User: What surface does this nanobody cover on its target, a bacterial PilZ domain protein?

Target: MDEKRGSVRWNIILPIRYMGFAKHNEGYARTKDLSTTGACVETVEKHEPGDKLNVMFEFPDVEGTVCVESEVIWQKHSQGFQEEYNYLTGLAFRRIRDCHKQCILDYVIDHHPQQLRERWWQGV

Starting nanobody: EVQLQASGGGFVQPGGSLRLSCAASGSLLLVIYIGWFRQAPGKEREFVSAILARGPDLSYYADSVKGRFTISRDNSKNTVYLQMNSLRAEDTATYYCAPPHADYGPGDYDYWGQGTQVTVSS

Model: It covers a helical stretch from target Asp98 to Trp121, the tail beyond it, and loops around Ser7 and Thr36. All structures and outcomes here are computed, with no experimental confirmation. Numbering is sequential along each chain, not an antibody scheme.

User: With the starting nanobody as the baseline, what does Arg54→Glu do?

Model: Arg54, in CDR2, forms a salt bridge with target Asp106. Computed binding goes down. No reliable pose emerges, but facing one carboxylate with another probably turns attraction into repulsion.

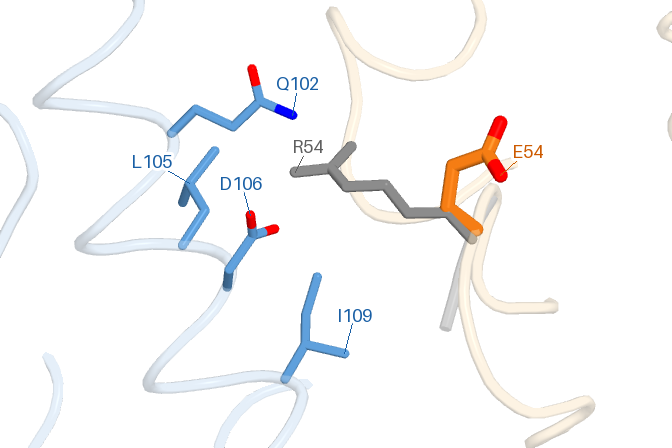
Arg54→Glu overlaid on the baseline pose, old side chain gray and new orange, with target residues including Asp106 blue. In every panel, a dashed line is a polar contact in that particular model; only those that persist from model to model count as bonds in the text.

User: What about Tyr33→Asn with Leu58→Asn?

Model: Tyr33 in CDR1 rests against target Leu116, Trp120 and Trp121, while Leu58 in CDR2 grazes target Pro113. The pair comes out behind in the prediction. Its placement is uncertain; a small amide may cover the tryptophans poorly, though neither mutation is isolated.

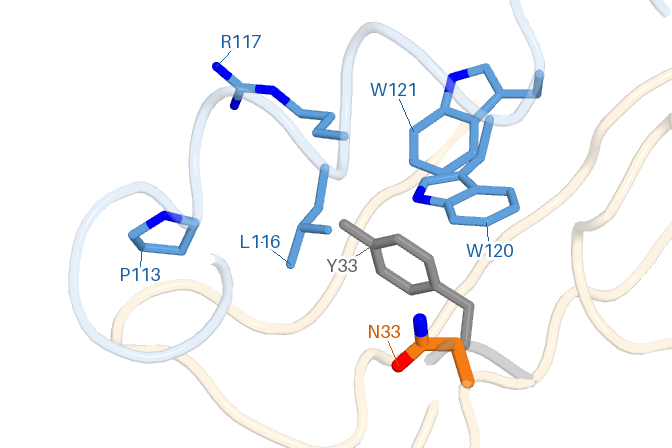
Tyr33→Asn overlaid near target Leu116, Trp120 and Trp121.

User: And Arg54→Leu?

Model: This replaces the partner of target Asp106 with a hydrophobic residue, and it is inferior by the score. There is no dependable pose. Since a neutral residue also loses ground, the salt bridge itself probably matters.

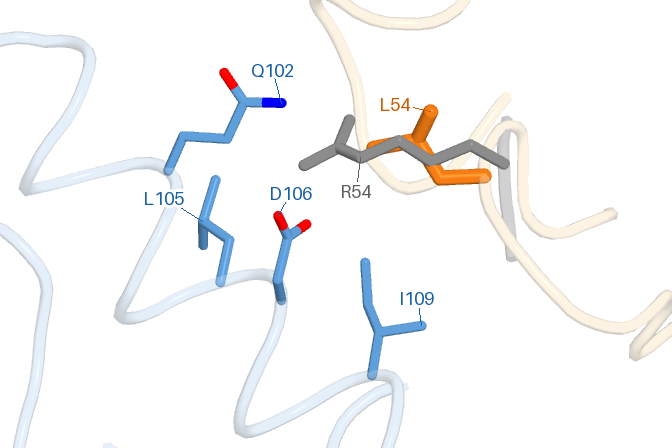
Arg54→Leu overlaid near target Leu105, Asp106 and Ile109.

User: How does Leu58→Tyr fare?

Model: Leu58 only brushes target Pro113. Computed binding is about level, so the baseline stays. Tyrosine lies against target Pro113 and Arg117, but that added contact appears to be worth little.

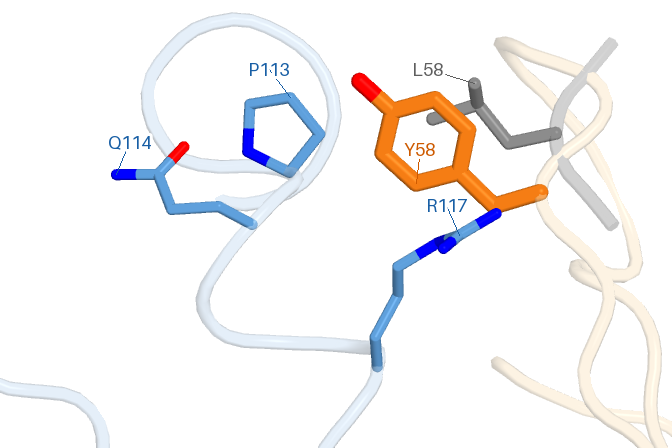
Leu58→Tyr beside target Pro113, Gln114 and Arg117.

User: Arg54→Gln together with Leu58→Phe?

Model: The arginine pairs with target Asp106, and the leucine skims target Pro113. This step comes out behind in the prediction, with its contacts unresolved. Glutamine can hydrogen-bond but lacks the charge, a likely cause, although phenylalanine may contribute.

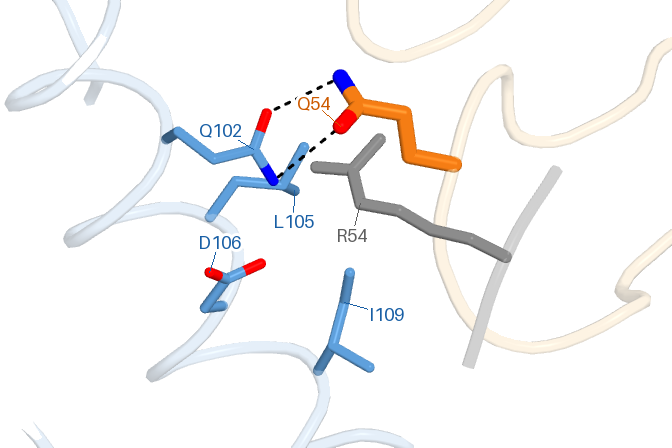
Arg54→Gln beside target Gln102 and Asp106.

User: What happens with Leu30→Arg?

Model: Leu30 in CDR1 sits against target Lys101 and Leu105. Computed binding goes down, and the complex has no settled arrangement. Arginine plausibly sacrifices hydrophobic packing while bringing positive charge near the lysine.

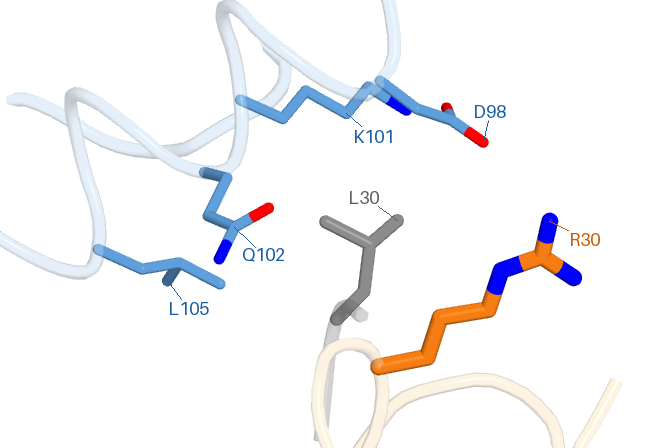
Leu30→Arg overlaid near target Lys101 and Leu105.

User: And Leu30→Thr with Pro56→Gly?

Model: Leu30 meets target Lys101 and Leu105, and Pro56 in CDR2 meets target Ile109. The variant is inferior by the score and cannot be placed reliably. Both mutations remove nonpolar surface, and glycine may loosen the loop, so either could be responsible.

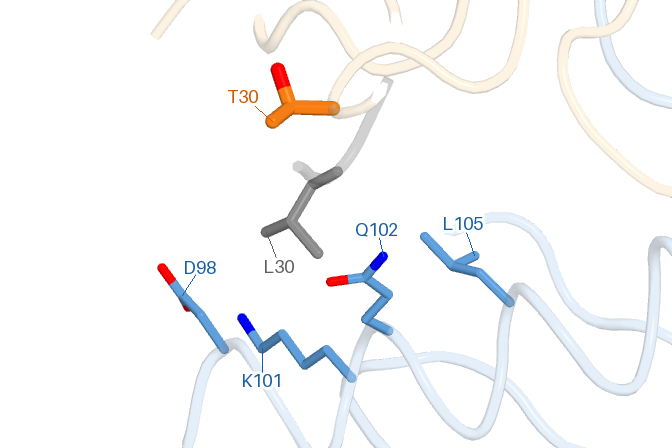
Leu30→Thr overlaid near target Lys101 and Leu105.

User: What does Leu29→Ser do?

Model: Leu29 in CDR1 leans on target Asp98 and Gln102. The prediction is essentially unchanged, and the baseline keeps leucine. Its bulk may be dispensable beside these polar residues, but the variant's pose is too uncertain to confirm that.

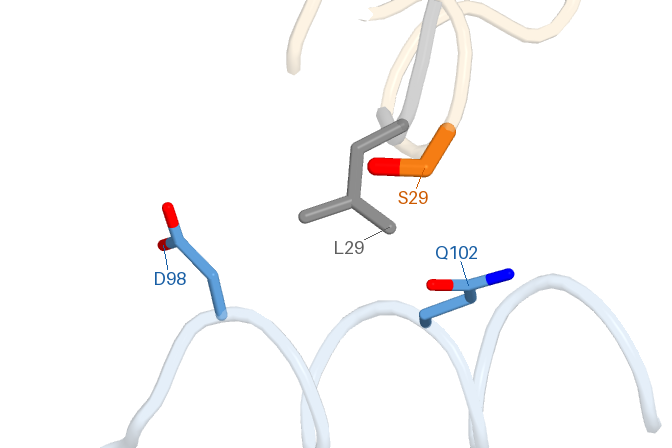
Leu29→Ser beside target Asp98 and Gln102.

User: How about Ala50→Val plus Tyr109→Ala?

Model: Ala50 in CDR2 touches target Trp121, whereas Tyr109 in CDR3 has no steady target contact. Computed binding goes down, with no trustworthy pose. Valine might crowd the tryptophan, or the missing tyrosine might leave CDR3 less supported.

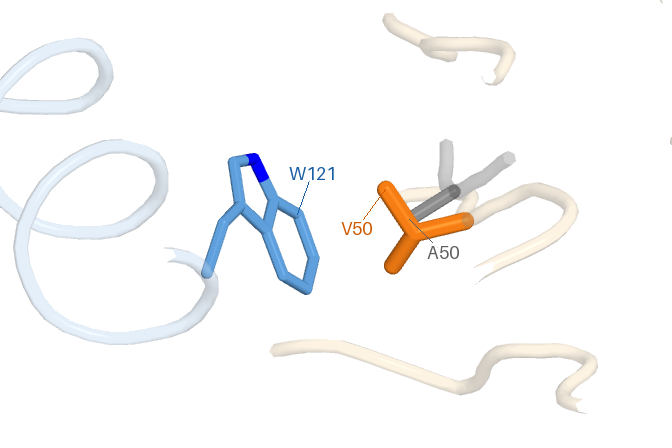
Ala50→Val beside target Trp121.

User: What about Arg54→Asn, Asp103→Ala and Gly107→Ser?

Model: Arg54 pairs with target Asp106. In CDR3, Asp103 forms a salt bridge with target Lys101, hydrogen-bonds to Ser7 and Thr36, and touches Thr37; Gly107 grazes target Arg5. The combination comes out behind in the prediction. Its geometry is unclear, but removing two salt bridges is a plausible cause.

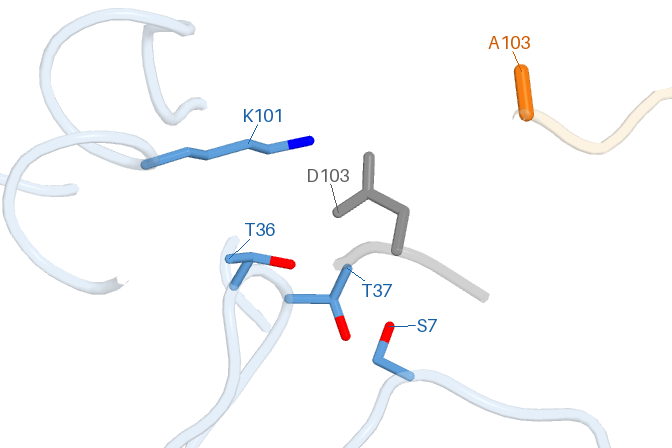
Asp103→Ala overlaid near target Ser7, Thr36, Thr37 and Lys101.

User: And Leu30→Met, Tyr33→Arg and Pro106→Arg?

Model: Leu30 contacts target Lys101 and Leu105, while Tyr33 and CDR3's Pro106 both lie against target Trp120 and Trp121. By the score, this step is inferior. No clear pose emerges; two new charges may suit the aromatic patch poorly, though methionine's share is unknown.

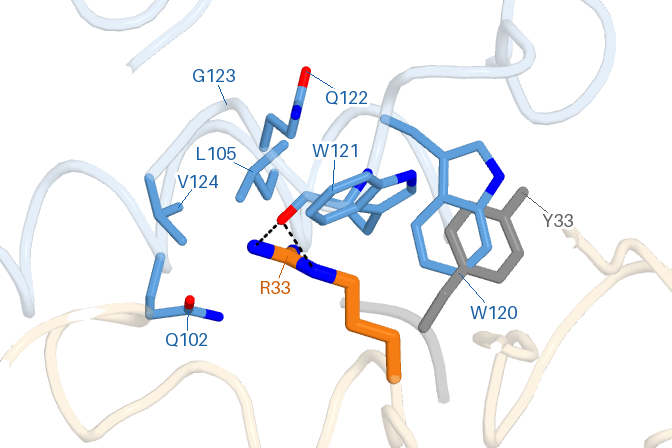
Tyr33→Arg with target Leu105, Trp120 and Trp121.

User: What does Leu58→Ile change?

Model: Leu58 has just a glancing contact with target Pro113. Computed binding holds roughly steady, and the mutation is not kept. Isoleucine makes the same light touch, while binder Pro56 loses contact with target Ile109. Position 58 seems peripheral.

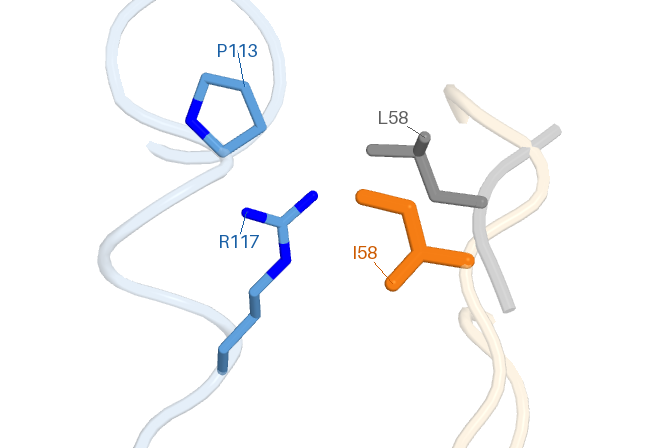
Leu58→Ile beside target Pro113 and Arg117.

User: How does Tyr33→Phe fare?

Model: Tyr33 lies against target Leu116, Trp120 and Trp121. The mutation comes out ahead in the prediction and joins the baseline. Phenylalanine keeps those contacts, binder Arg45 reaches target Val124, and binder Tyr109 hydrogen-bonds to the backbone of target Trp120. This hydrophobic patch apparently suits the ring better without its hydroxyl.

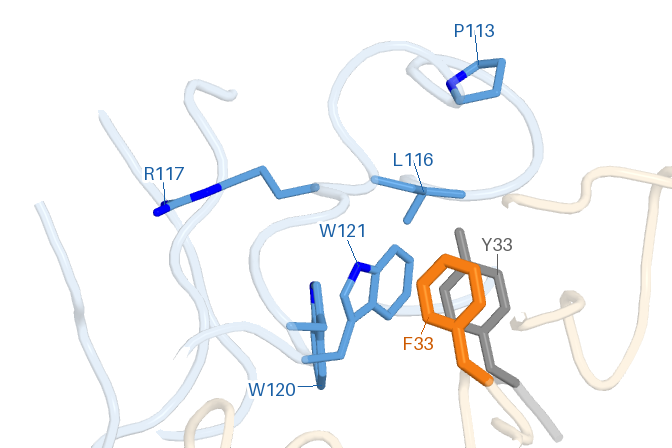
Tyr33→Phe beside target Leu116, Trp120 and Trp121.

User: What about Pro100→Ser, Tyr104→Ser and Gly105→Gln?

Model: All are in CDR3. Pro100 rests on target Trp120, Tyr104 brushes target Gly6 and Trp120, and Gly105 shares a backbone hydrogen bond with Gly6. Computed binding goes up by a large margin, making this the baseline.

Ser100 still meets Trp120, and Ser104 skims target Gly6 through Val8. Gln105 keeps the backbone bond, presses against Gly6 and hydrogen-bonds to the backbone of target Ser7. Elsewhere, binder Leu30 gains a backbone hydrogen bond to target Gln102, binder Ile32 trades target Trp10 and Trp120 for Leu116, and binder Arg45 leaves Val124. The loop may fit the target's N-terminal segment better, but no single mutation can take the credit.

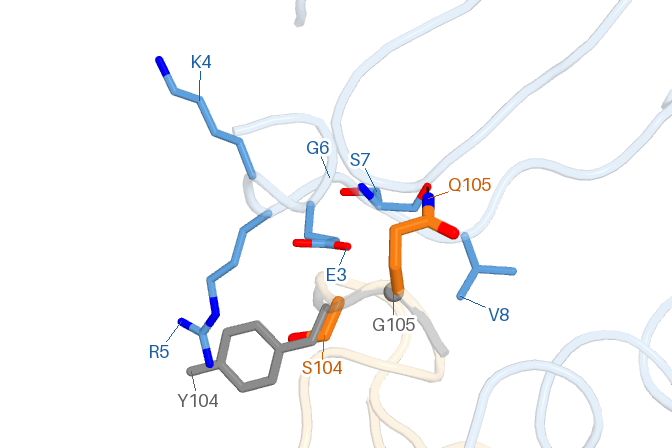
Gly105→Gln and Tyr104→Ser beside target Glu3 through Val8.

User: And Phe33→Leu, Ser100→Val and Ser104→Arg?

Model: Phe33 covers target Leu116, Trp120 and Trp121, Ser100 meets Trp120, and Ser104 skims the target's N-terminal loop. The variant falls behind the baseline in the prediction. Leu33 retains only Trp121, Val100 still touches Trp120, and Arg104 finds no steady partner. Binder Phe37 and Ala50 lose contact with target Trp120 and Trp121, respectively, so thinner coverage of the tryptophans may be the shared cost.

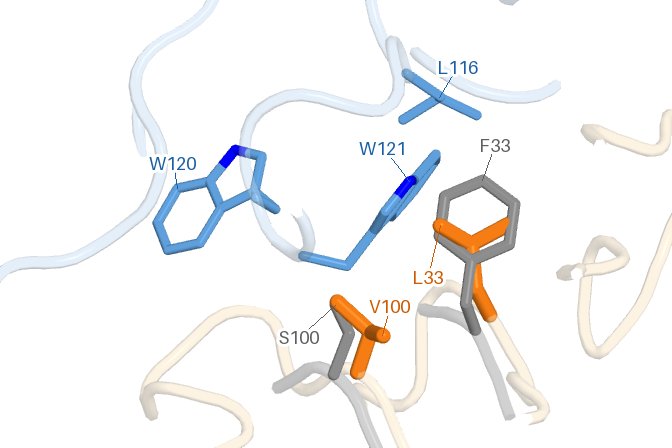
Phe33→Leu and Ser100→Val beside target Leu116, Trp120 and Trp121.

User: What does Ser100→Leu do alone?

Model: Ser100 sits against target Trp120. Computed binding goes down, so serine stays. Leucine reaches both Trp120 and Trp121, but binder Phe37 loses Trp120, binder Ala102 loses its backbone bond to target Val8, and binder Asp103 packs less against target Lys101. Despite some contacts gained elsewhere, the extra bulk seems to displace its neighbours.

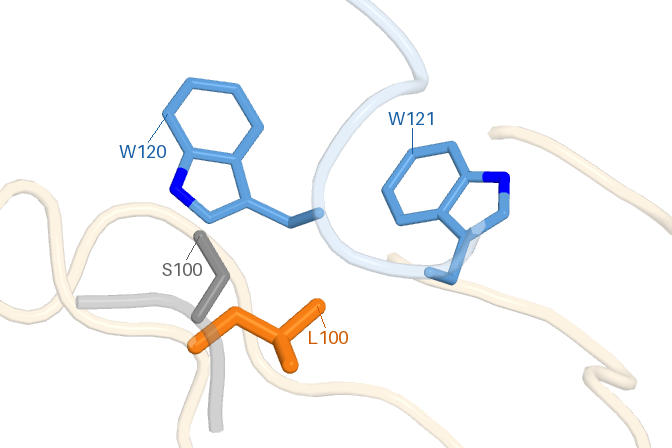
Ser100→Leu beside target Trp120 and Trp121.

User: How about Asp103→Glu with Gly107→Pro?

Model: Asp103 hydrogen-bonds to target Ser7 and Thr36 and pairs with Lys101; Gly107 now has no steady contact. The pair is superior by the score and is kept. Glu103 preserves the salt bridge and Thr36 bond and adds packing against target Thr36 and Thr37, although it and binder Gln105 lose their bonds to Ser7. Pro107 makes no lasting contact. Longer reach, a stiffer loop or both could explain the gain.

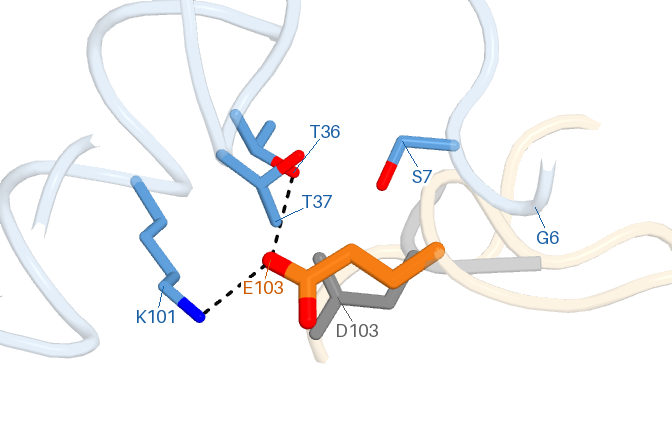
Asp103→Glu beside target Thr36, Thr37 and Lys101.

User: Which design is best overall?

Model: The one carrying Tyr33→Phe, Pro100→Ser, Asp103→Glu, Tyr104→Ser, Gly105→Gln and Gly107→Pro. It comes out far ahead of the start in the prediction, with a confidently modelled interface.

Its sequence: EVQLQASGGGFVQPGGSLRLSCAASGSLLLVIFIGWFRQAPGKEREFVSAILARGPDLSYYADSVKGRFTISRDNSKNTVYLQMNSLRAEDTATYYCAPSHAESQPPDYDYWGQGTQVTVSS

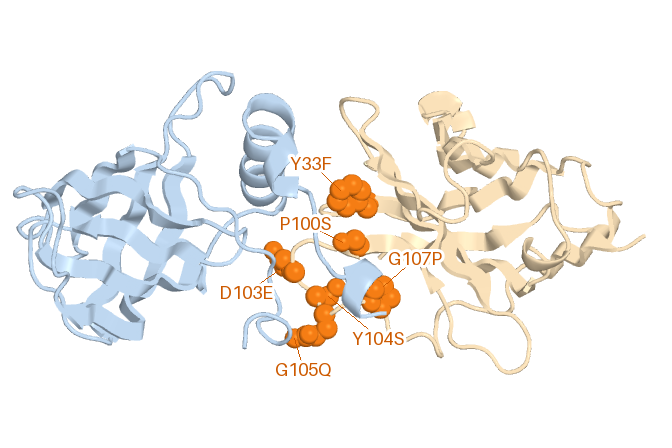
The final complex, target pale blue and binder pale orange, with mutated side chains as orange spheres.

User: So what does this target want from a binder?

Model: The predictions favor hydrophobic cover for target Leu116, Trp120 and Trp121. Binder Phe33 supplies it alongside Ala50, Leu52, Pro106 and the framework aromatics Phe37, Phe47 and Tyr60. A small serine at binder position 100 fits beside Trp120 and hydrogen-bonds to it.

Around that patch, they favor matched charges, with binder Arg54 facing target Asp106 and an acid at binder position 103 facing target Lys101, plus binder Leu30 against the helix. CDR3 holds the target's N-terminal backbone, with Ala102 bonding to Val8 and Gln105 to Lys4 in the final model.

They argue against removing the positive charge at binder position 54, placing arginine at 30 or leucine at 100, and, less certainly, giving up the aromatic ring at 33. The single mutations at 29 and 58 make little computed difference.